The target is a bacterial metal-binding protein with this sequence: MHTCSHAVVGCMDFRIQKTVENLLEHLNIHQGTYDRVTCAGGAANVDQLKTHLGLSKKLHDSHTAVLSVHEDCGAGAKKEDLLKAAETARSLGFDPKLFYIKLDGTWEEVKAD

The starting binder is a nanobody (VHH) of 119 residues: QVQLQESGGGLVQAGGSLRLSCAASGIIFSKVIVAWYRQTPGKQRERIAIILLGGTIDYVDSVKGRFTISRDDAKNTMYLQMNSLIPEDTAVYYCNLAYNTPSGSEHFWGRGTQVTVSS

Predicted starting complex, target first:
Amino acid sequence: MHTCSHAVVGCMDFRIQKTVENLLEHLNIHQGTYDRVTCAGGAANVDQLKTHLGLSKKLHDSHTAVLSVHEDCGAGAKKEDLLKAAETARSLGFDPKLFYIKLDGTWEEVKAD
Amino acid sequence: QVQLQESGGGLVQAGGSLRLSCAASGIIFSKVIVAWYRQTPGKQRERIAIILLGGTIDYVDSVKGRFTISRDDAKNTMYLQMNSLIPEDTAVYYCNLAYNTPSGSEHFWGRGTQVTVSS
């Protein structure tokens, strides 16, 4: 059985991929320790989120979900969608970490109460 | 304490050039995102040029081909080369550094330098 500690779910948008890599570095989440999922709308895409977090848990025993949406998302994802994404992740046994990704290469952590 | 020192602004005739500089201290310069903004009275500050971590550079359309952003990490300094200036470029120009932490980002701003382009 092969395992990883994290699942990382964000948008497919070409403008943010390096920023997400930098975020993971700042979180000390290294290559080889996470499943990576990109889809339209990122963590706001509830169907893709449920499917892939479920698989990451079942196949790899992941426990922490790094969930993001980004500024100016063509799929309409908004920062507030992260709160529902957090509920979904918790229902699947994950500890969610939530981030709003900006196009200037920065991010903001979103707190889910 | 992060300090930013801008220089190079002033009055220039249309068609002319200026080079703005922004020297930084109190921060690990190799880890910052660098950008130039400008603002005219009554309008929102506009980002006109940026160098992202990893080296990707982006410009707003109104300055593409005329302005060049650069950085010299050995001197902790960023630059804006402004060529083919037009009166519409008249503004206060601000340098900006962004530093990422796990929870978010901090932005540091220069005090601004006036650029005035006369016809």

The site has two parts. One is a helical stretch of the target that includes Lys18, Asn22, Glu25 and His26. The other runs from a loop at Leu103 and Asp104 into a strand spanning Gly105 to Glu109. Residues are numbered sequentially along each chain, not by an antibody scheme. All structures and outcomes here are computed rather than measured, so real binding may differ.

In the starting complex, the binder's framework residue Arg47 and its CDR2 residues Ile50 and Leu52 gather around target Asp104, while Ile33 of CDR1 rests on target Gly105. CDR3 follows the strand. Its Asn100 lies against target His26, Thr106 and Trp107, and hydrogen bonds to the backbone of Gly105 and, through its own backbone, to His26. The backbones of binder Thr101 and Pro102 hydrogen bond to target Trp107, Ser103 pairs backbone to backbone with target Glu109, and Ser105 leans on target Thr106. This nanobody is the initial working design, the best so far, on which each new design is built and against which it is judged.

The first design carries L52Y in CDR2, and predicted binding is greatly reduced. Leu52 sits against target Asp104, whereas the tyrosine variant cannot be placed on the target with confidence. A long, rigid ring may not fit the space that leucine occupies.

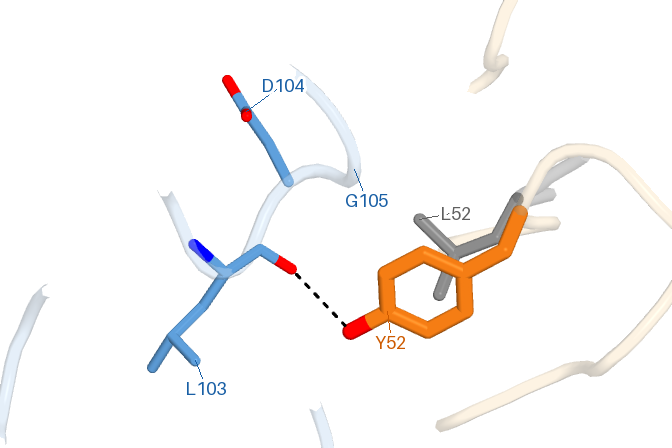
L52Y near target Leu103, Asp104 and Gly105, with the old side chain in gray, the new one in orange and target residues in blue. Here and below, any dashes link polar atoms that lie close in one sampled model; only those that persist from model to model count as bonds in the text.

In CDR1, I33P lowers predicted affinity. Isoleucine touches target Gly105, and proline touches both Gly105 and Asp104, so lost contact is not the explanation. Proline restricts the backbone and removes an amide hydrogen, which may strain this part of the nanobody.

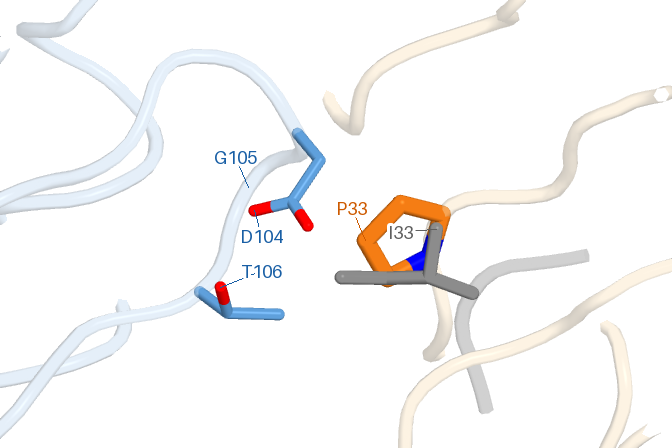
I33P beside target Asp104, Gly105 and Thr106.

The CDR3 mutation P102Q gives a far poorer predicted binder. Pro102 accepts a backbone hydrogen bond from target Trp107, and with glutamine no reliable complex emerges. Glutamine has the same carbonyl to offer, which suggests that the proline ring matters for shaping the loop.

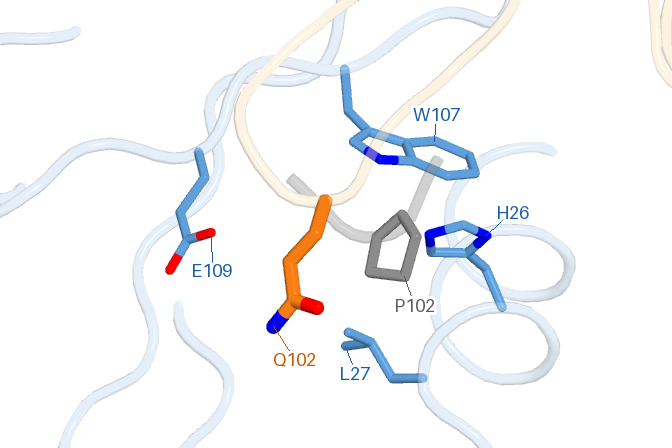
P102Q with target His26, Leu27, Trp107 and Glu109.

L52I is predicted to weaken binding. The side chain shifts from target Asp104 to Gly105, and new hydrogen bonds join the binder's Leu53 backbone to target Asn22 and its Asn100 to the target Trp107 backbone. However, Asn100 stops packing against target His26, and binder Pro102 and Ser103 lose their backbone bonds to the strand. Moving a branch point by one carbon appears enough to reseat CDR3.

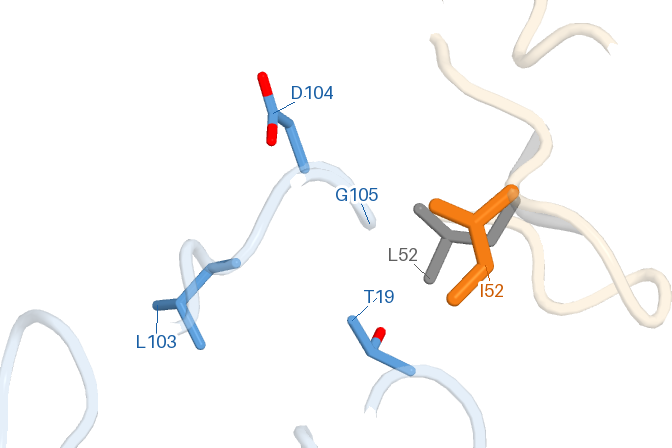
L52I among target Thr19, Leu103, Asp104 and Gly105.

Combining L52T with P102G sharply reduces predicted binding. Leucine's contact with target Asp104 and proline's bond to target Trp107 give way to a complex too uncertain to interpret. Threonine offers less nonpolar surface and glycine makes a loop more flexible, but their effects cannot be separated here.

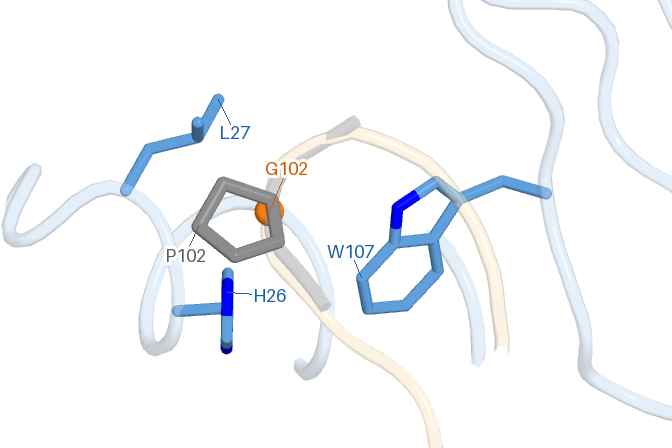
P102G near target His26, Leu27 and Trp107.

With T101N and S105N together in CDR3, predicted affinity is much lower. The original residues meet the target strand, Thr101 through a backbone bond to Trp107 and Ser105 by resting on Thr106. The variant has no dependable placement. Either of the longer amide side chains could crowd this close approach.

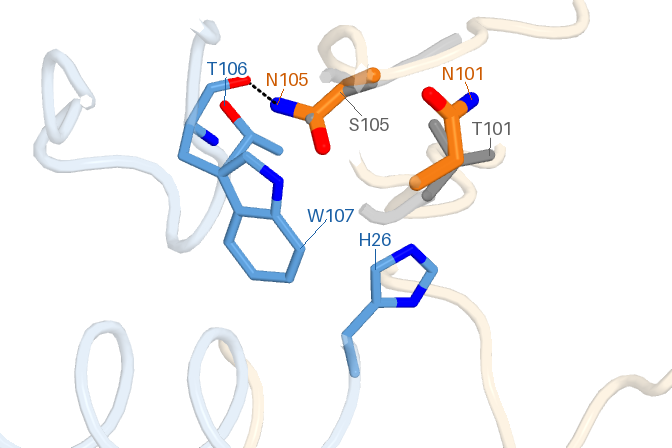
T101N and S105N with target His26, Thr106 and Trp107.

P102S makes a poorer predicted binder. The backbone hydrogen bond at this position switches from target Trp107 to His26. Binder Asn100 meanwhile gains a bond to the Trp107 backbone and gives up its packing against His26. Without the proline ring, the loop seems to settle into a less favorable arrangement.

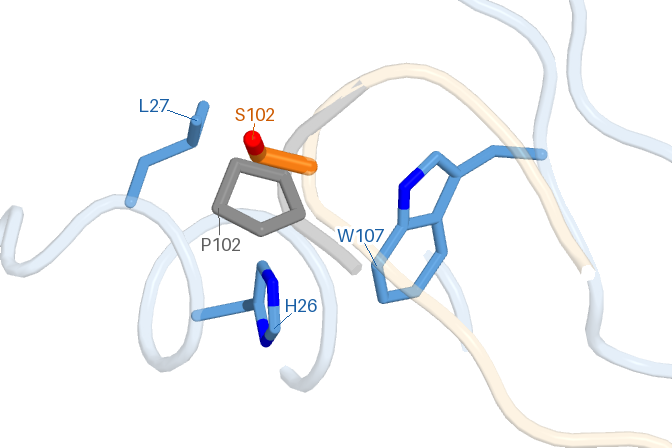
P102S beside target His26, Leu27 and Trp107.

At the same position, P102N is predicted to diminish binding. No trustworthy structure shows what becomes of the bond to target Trp107. Asparagine is common in turns, but it probably cannot reproduce proline's constraint on the backbone.

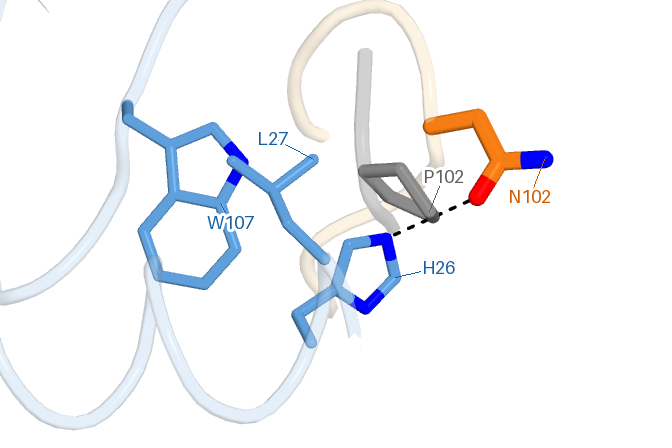
P102N with target His26, Leu27 and Trp107.

Back in CDR1, I33F greatly lowers predicted affinity. Ile33 lies on target Gly105, and the phenylalanine variant finds no well-defined position. Packing against glycine means packing against the main chain, which may leave little room for an aromatic ring.

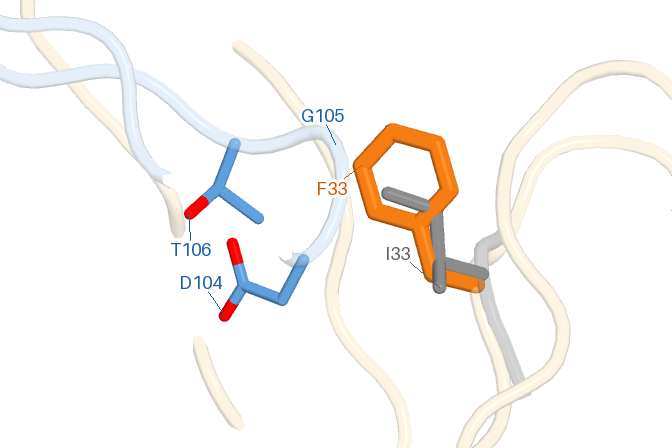
I33F near target Asp104, Gly105 and Thr106.

The CDR2 mutation L53M improves predicted binding. Leucine only grazes Lys18 and Asn22 on the target helix, and methionine does the same, so these contacts do not explain the gain. An unbranched, flexible side chain may simply settle more easily at the rim of the interface. The Met53 variant becomes the working design.

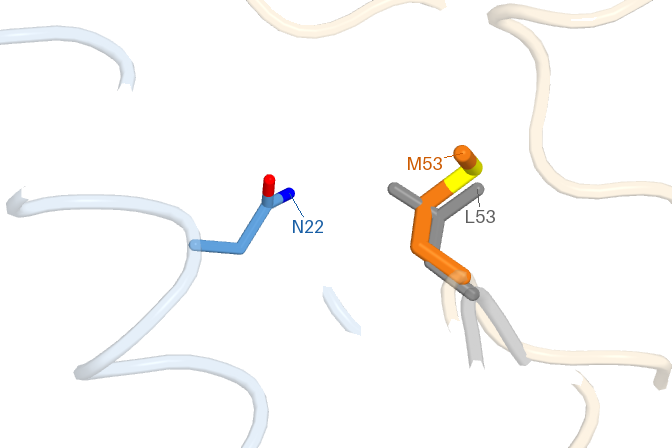
L53M beside target Asn22.

Adding S105T in CDR3 is predicted to weaken binding severely. Binder Ser105 rests on target Thr106, but with threonine the nanobody's position becomes uncertain. The difference is just a methyl group, which suggests either very little space or a backbone shape that tolerates branching poorly.

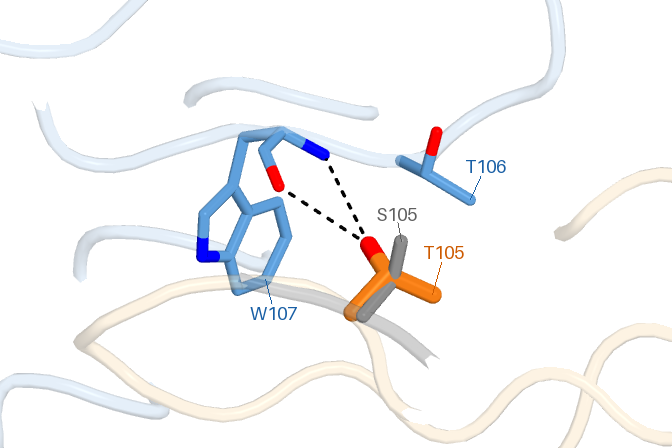
S105T with target Thr106 and Trp107.

A design with P102A and G104W is a much poorer predicted binder. Beforehand, binder Pro102 bonds to target Trp107, and binder Gly104 brushes Trp107 and Glu108. Afterward, no contacts can be assigned reliably. Losing the proline ring, putting a bulky indole in place of glycine, or both could distort the loop.

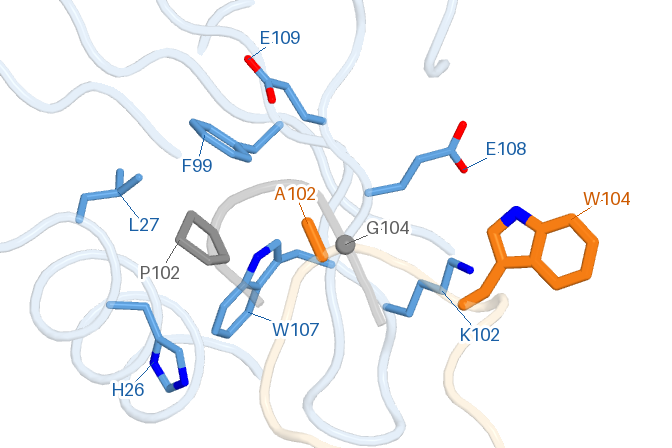
P102A and G104W laid onto the working design's pose, with nearby target residues including His26, Trp107, Glu108 and Glu109.

M53W leaves predicted binding essentially unchanged. Where methionine hardly reaches the helix, tryptophan lies against target Lys18, Glu21 and Asn22. Binder Asn100 also gains a hydrogen bond to Asn22 and recovers a backbone bond to target His26 that the Met53 design lacks. The added contacts bring no clear benefit, perhaps because covering charged and polar groups has a cost of its own. The working design keeps Met53.

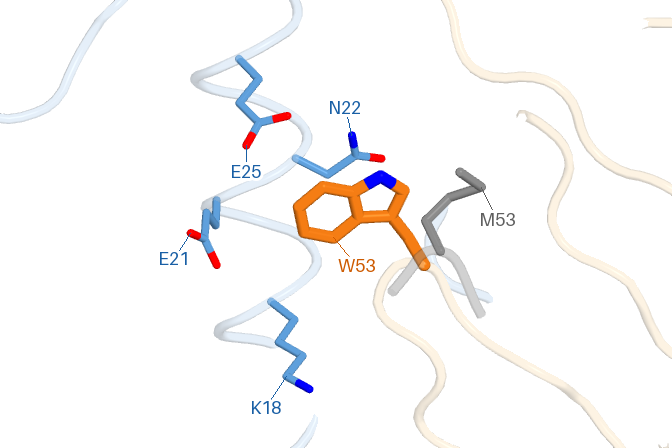
M53W with target Lys18, Glu21, Asn22 and Glu25.

Pairing M53Y with Y99K in CDR3 is predicted to boost binding. Tyr53 turns methionine's glancing approach into packing against target Lys18 and Asn22 and hydrogen bonds to Glu25, while binder Asn100 gains a bond to Asn22. Tyrosine plausibly suits this polar helix because it offers a ring for packing and a hydroxyl for the carboxylate. Binder position 99 has no persistent target contact as either tyrosine or lysine, though an indirect contribution cannot be excluded. Both mutations enter the working design.

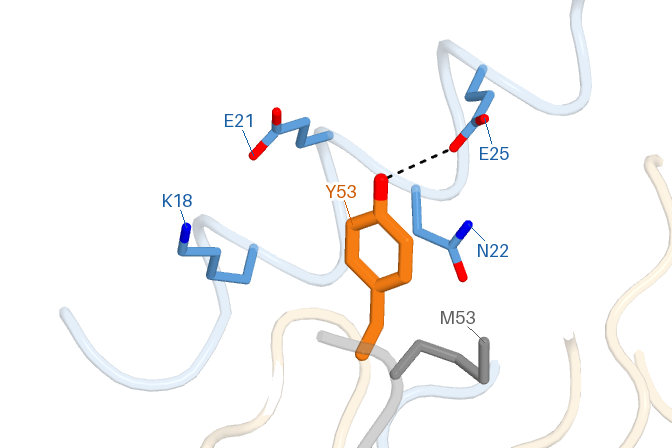
M53Y with target Lys18, Glu21, Asn22 and Glu25.

When S103R and S105I are introduced, predicted affinity falls steeply. The two serines supply the backbone pairing with target Glu109 and the contact with target Thr106, and their replacements yield no credible bound arrangement. Isoleucine branches as threonine does, so the result is consistent with S105T, although the long, charged arginine may also contribute.

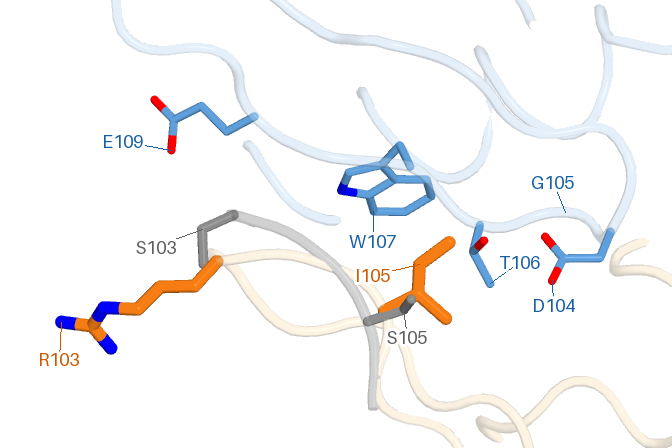
S103R and S105I laid onto the working design's pose, near target Asp104, Gly105, Thr106, Trp107 and Glu109.

Y53I reduces predicted binding. Isoleucine only skims target Lys18 and Asn22 and cannot hydrogen bond to Glu25. Elsewhere, binder Asn100 loses its bond to Asn22, and binder Arg47 comes away from target Asp104. Because Lys99 is retained, this comparison supports a contribution from the tyrosine itself.

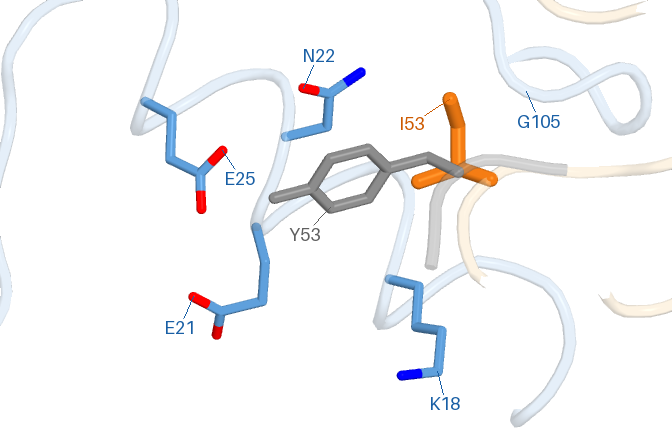
Y53I among target Lys18, Glu21, Asn22, Glu25 and Gly105.

The CDR2 mutation I50R produces a far poorer predicted binder. Ile50 sits against target Asp104, and although arginine might seem a natural partner for aspartate, no convincing complex forms in the prediction. With binder Arg47 already nearby, another long, positive side chain may be hard to accommodate.

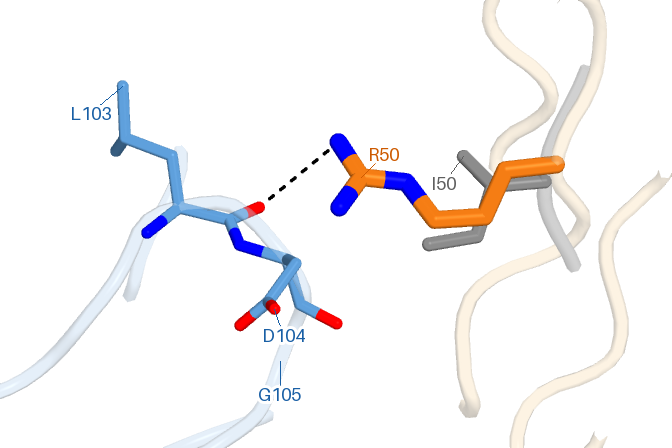
I50R beside target Leu103, Asp104 and Gly105.

Y53F together with G104D is predicted to diminish binding greatly. In the working design, Tyr53 engages the target helix and Gly104 lightly touches target Trp107 and Glu108. The variant's contacts are unresolved. Phenylalanine lacks the hydroxyl that bonds to target Glu25, while the new aspartate could strain CDR3 or repel Glu108, so neither mutation can be singled out.

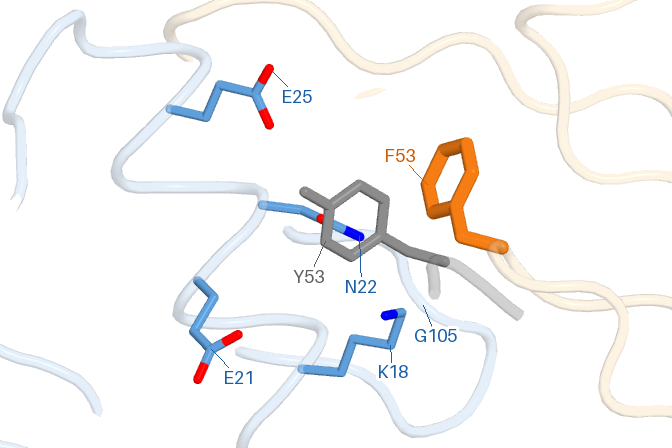
Y53F near target Lys18, Glu21, Asn22, Glu25 and Gly105.

For Y53I combined with P102V, predicted affinity is far lower. Ile53 contacts target Asn22 but lacks tyrosine's packing against Lys18 and its bond to Glu25, and binder Asn100 no longer bonds to Asn22. Val102 keeps the backbone bond to target Trp107 but loses the contact with His26 that proline makes in the working design. New packing between binder Ser103 and target Glu109 does not compensate. The drop exceeds that of Y53I alone, which points to a further cost of replacing proline.

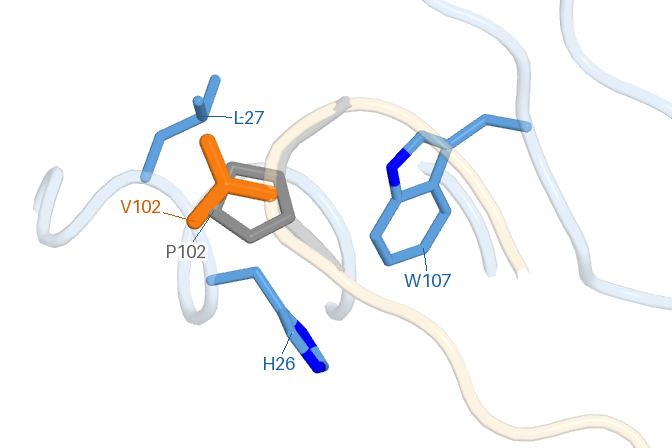
P102V with target His26, Leu27 and Trp107.

The best design overall carries L53Y and Y99K relative to the starting nanobody. It is a far better predicted binder than the start, though its interface is modelled with only moderate confidence. Its sequence is: QVQLQESGGGLVQAGGSLRLSCAASGIIFSKVIVAWYRQTPGKQRERIAIILYGGTIDYVDSVKGRFTISRDDAKNTMYLQMNSLIPEDTAVYYCNLAKNTPSGSEHFWGRGTQVTVSS

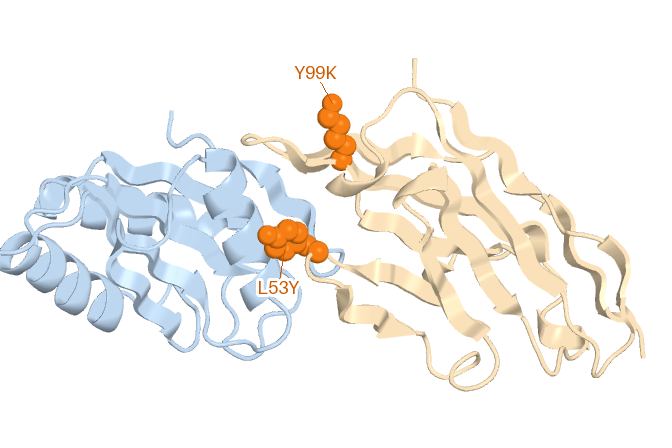
The whole final complex, with the target in pale blue, the binder in pale orange and the side chains changed by L53Y and Y99K as orange spheres.

The predictions favor a binder that follows the target strand closely while also reaching the helix. Along the strand, CDR3 positions 101 to 103 supply backbone hydrogen bonds to target Trp107 and Glu109, and binder Asn100 bridges strand and helix. Loop shape appears central: proline is preferred at binder position 102 over every replacement tried, and a small serine at 105. Binder Thr101, Ser103 and Gly104 are sensible to keep, although the evidence for them comes only from paired mutations.

Around target Asp104 and Gly105, the predictions favor the binder's medium-sized aliphatic residues Ile33, Ile50 and Leu52, alongside Arg47. Changes to avoid are aromatic rings at 33 or 52, proline at 33, arginine at 50 and even isoleucine at 52. Facing the helix, binder position 53 does best as tyrosine, tested together with Lys99. Bulk alone brings no clear predicted gain there, and the favored side chain both packs against target Lys18 and Asn22 and offers a hydrogen bond to Glu25.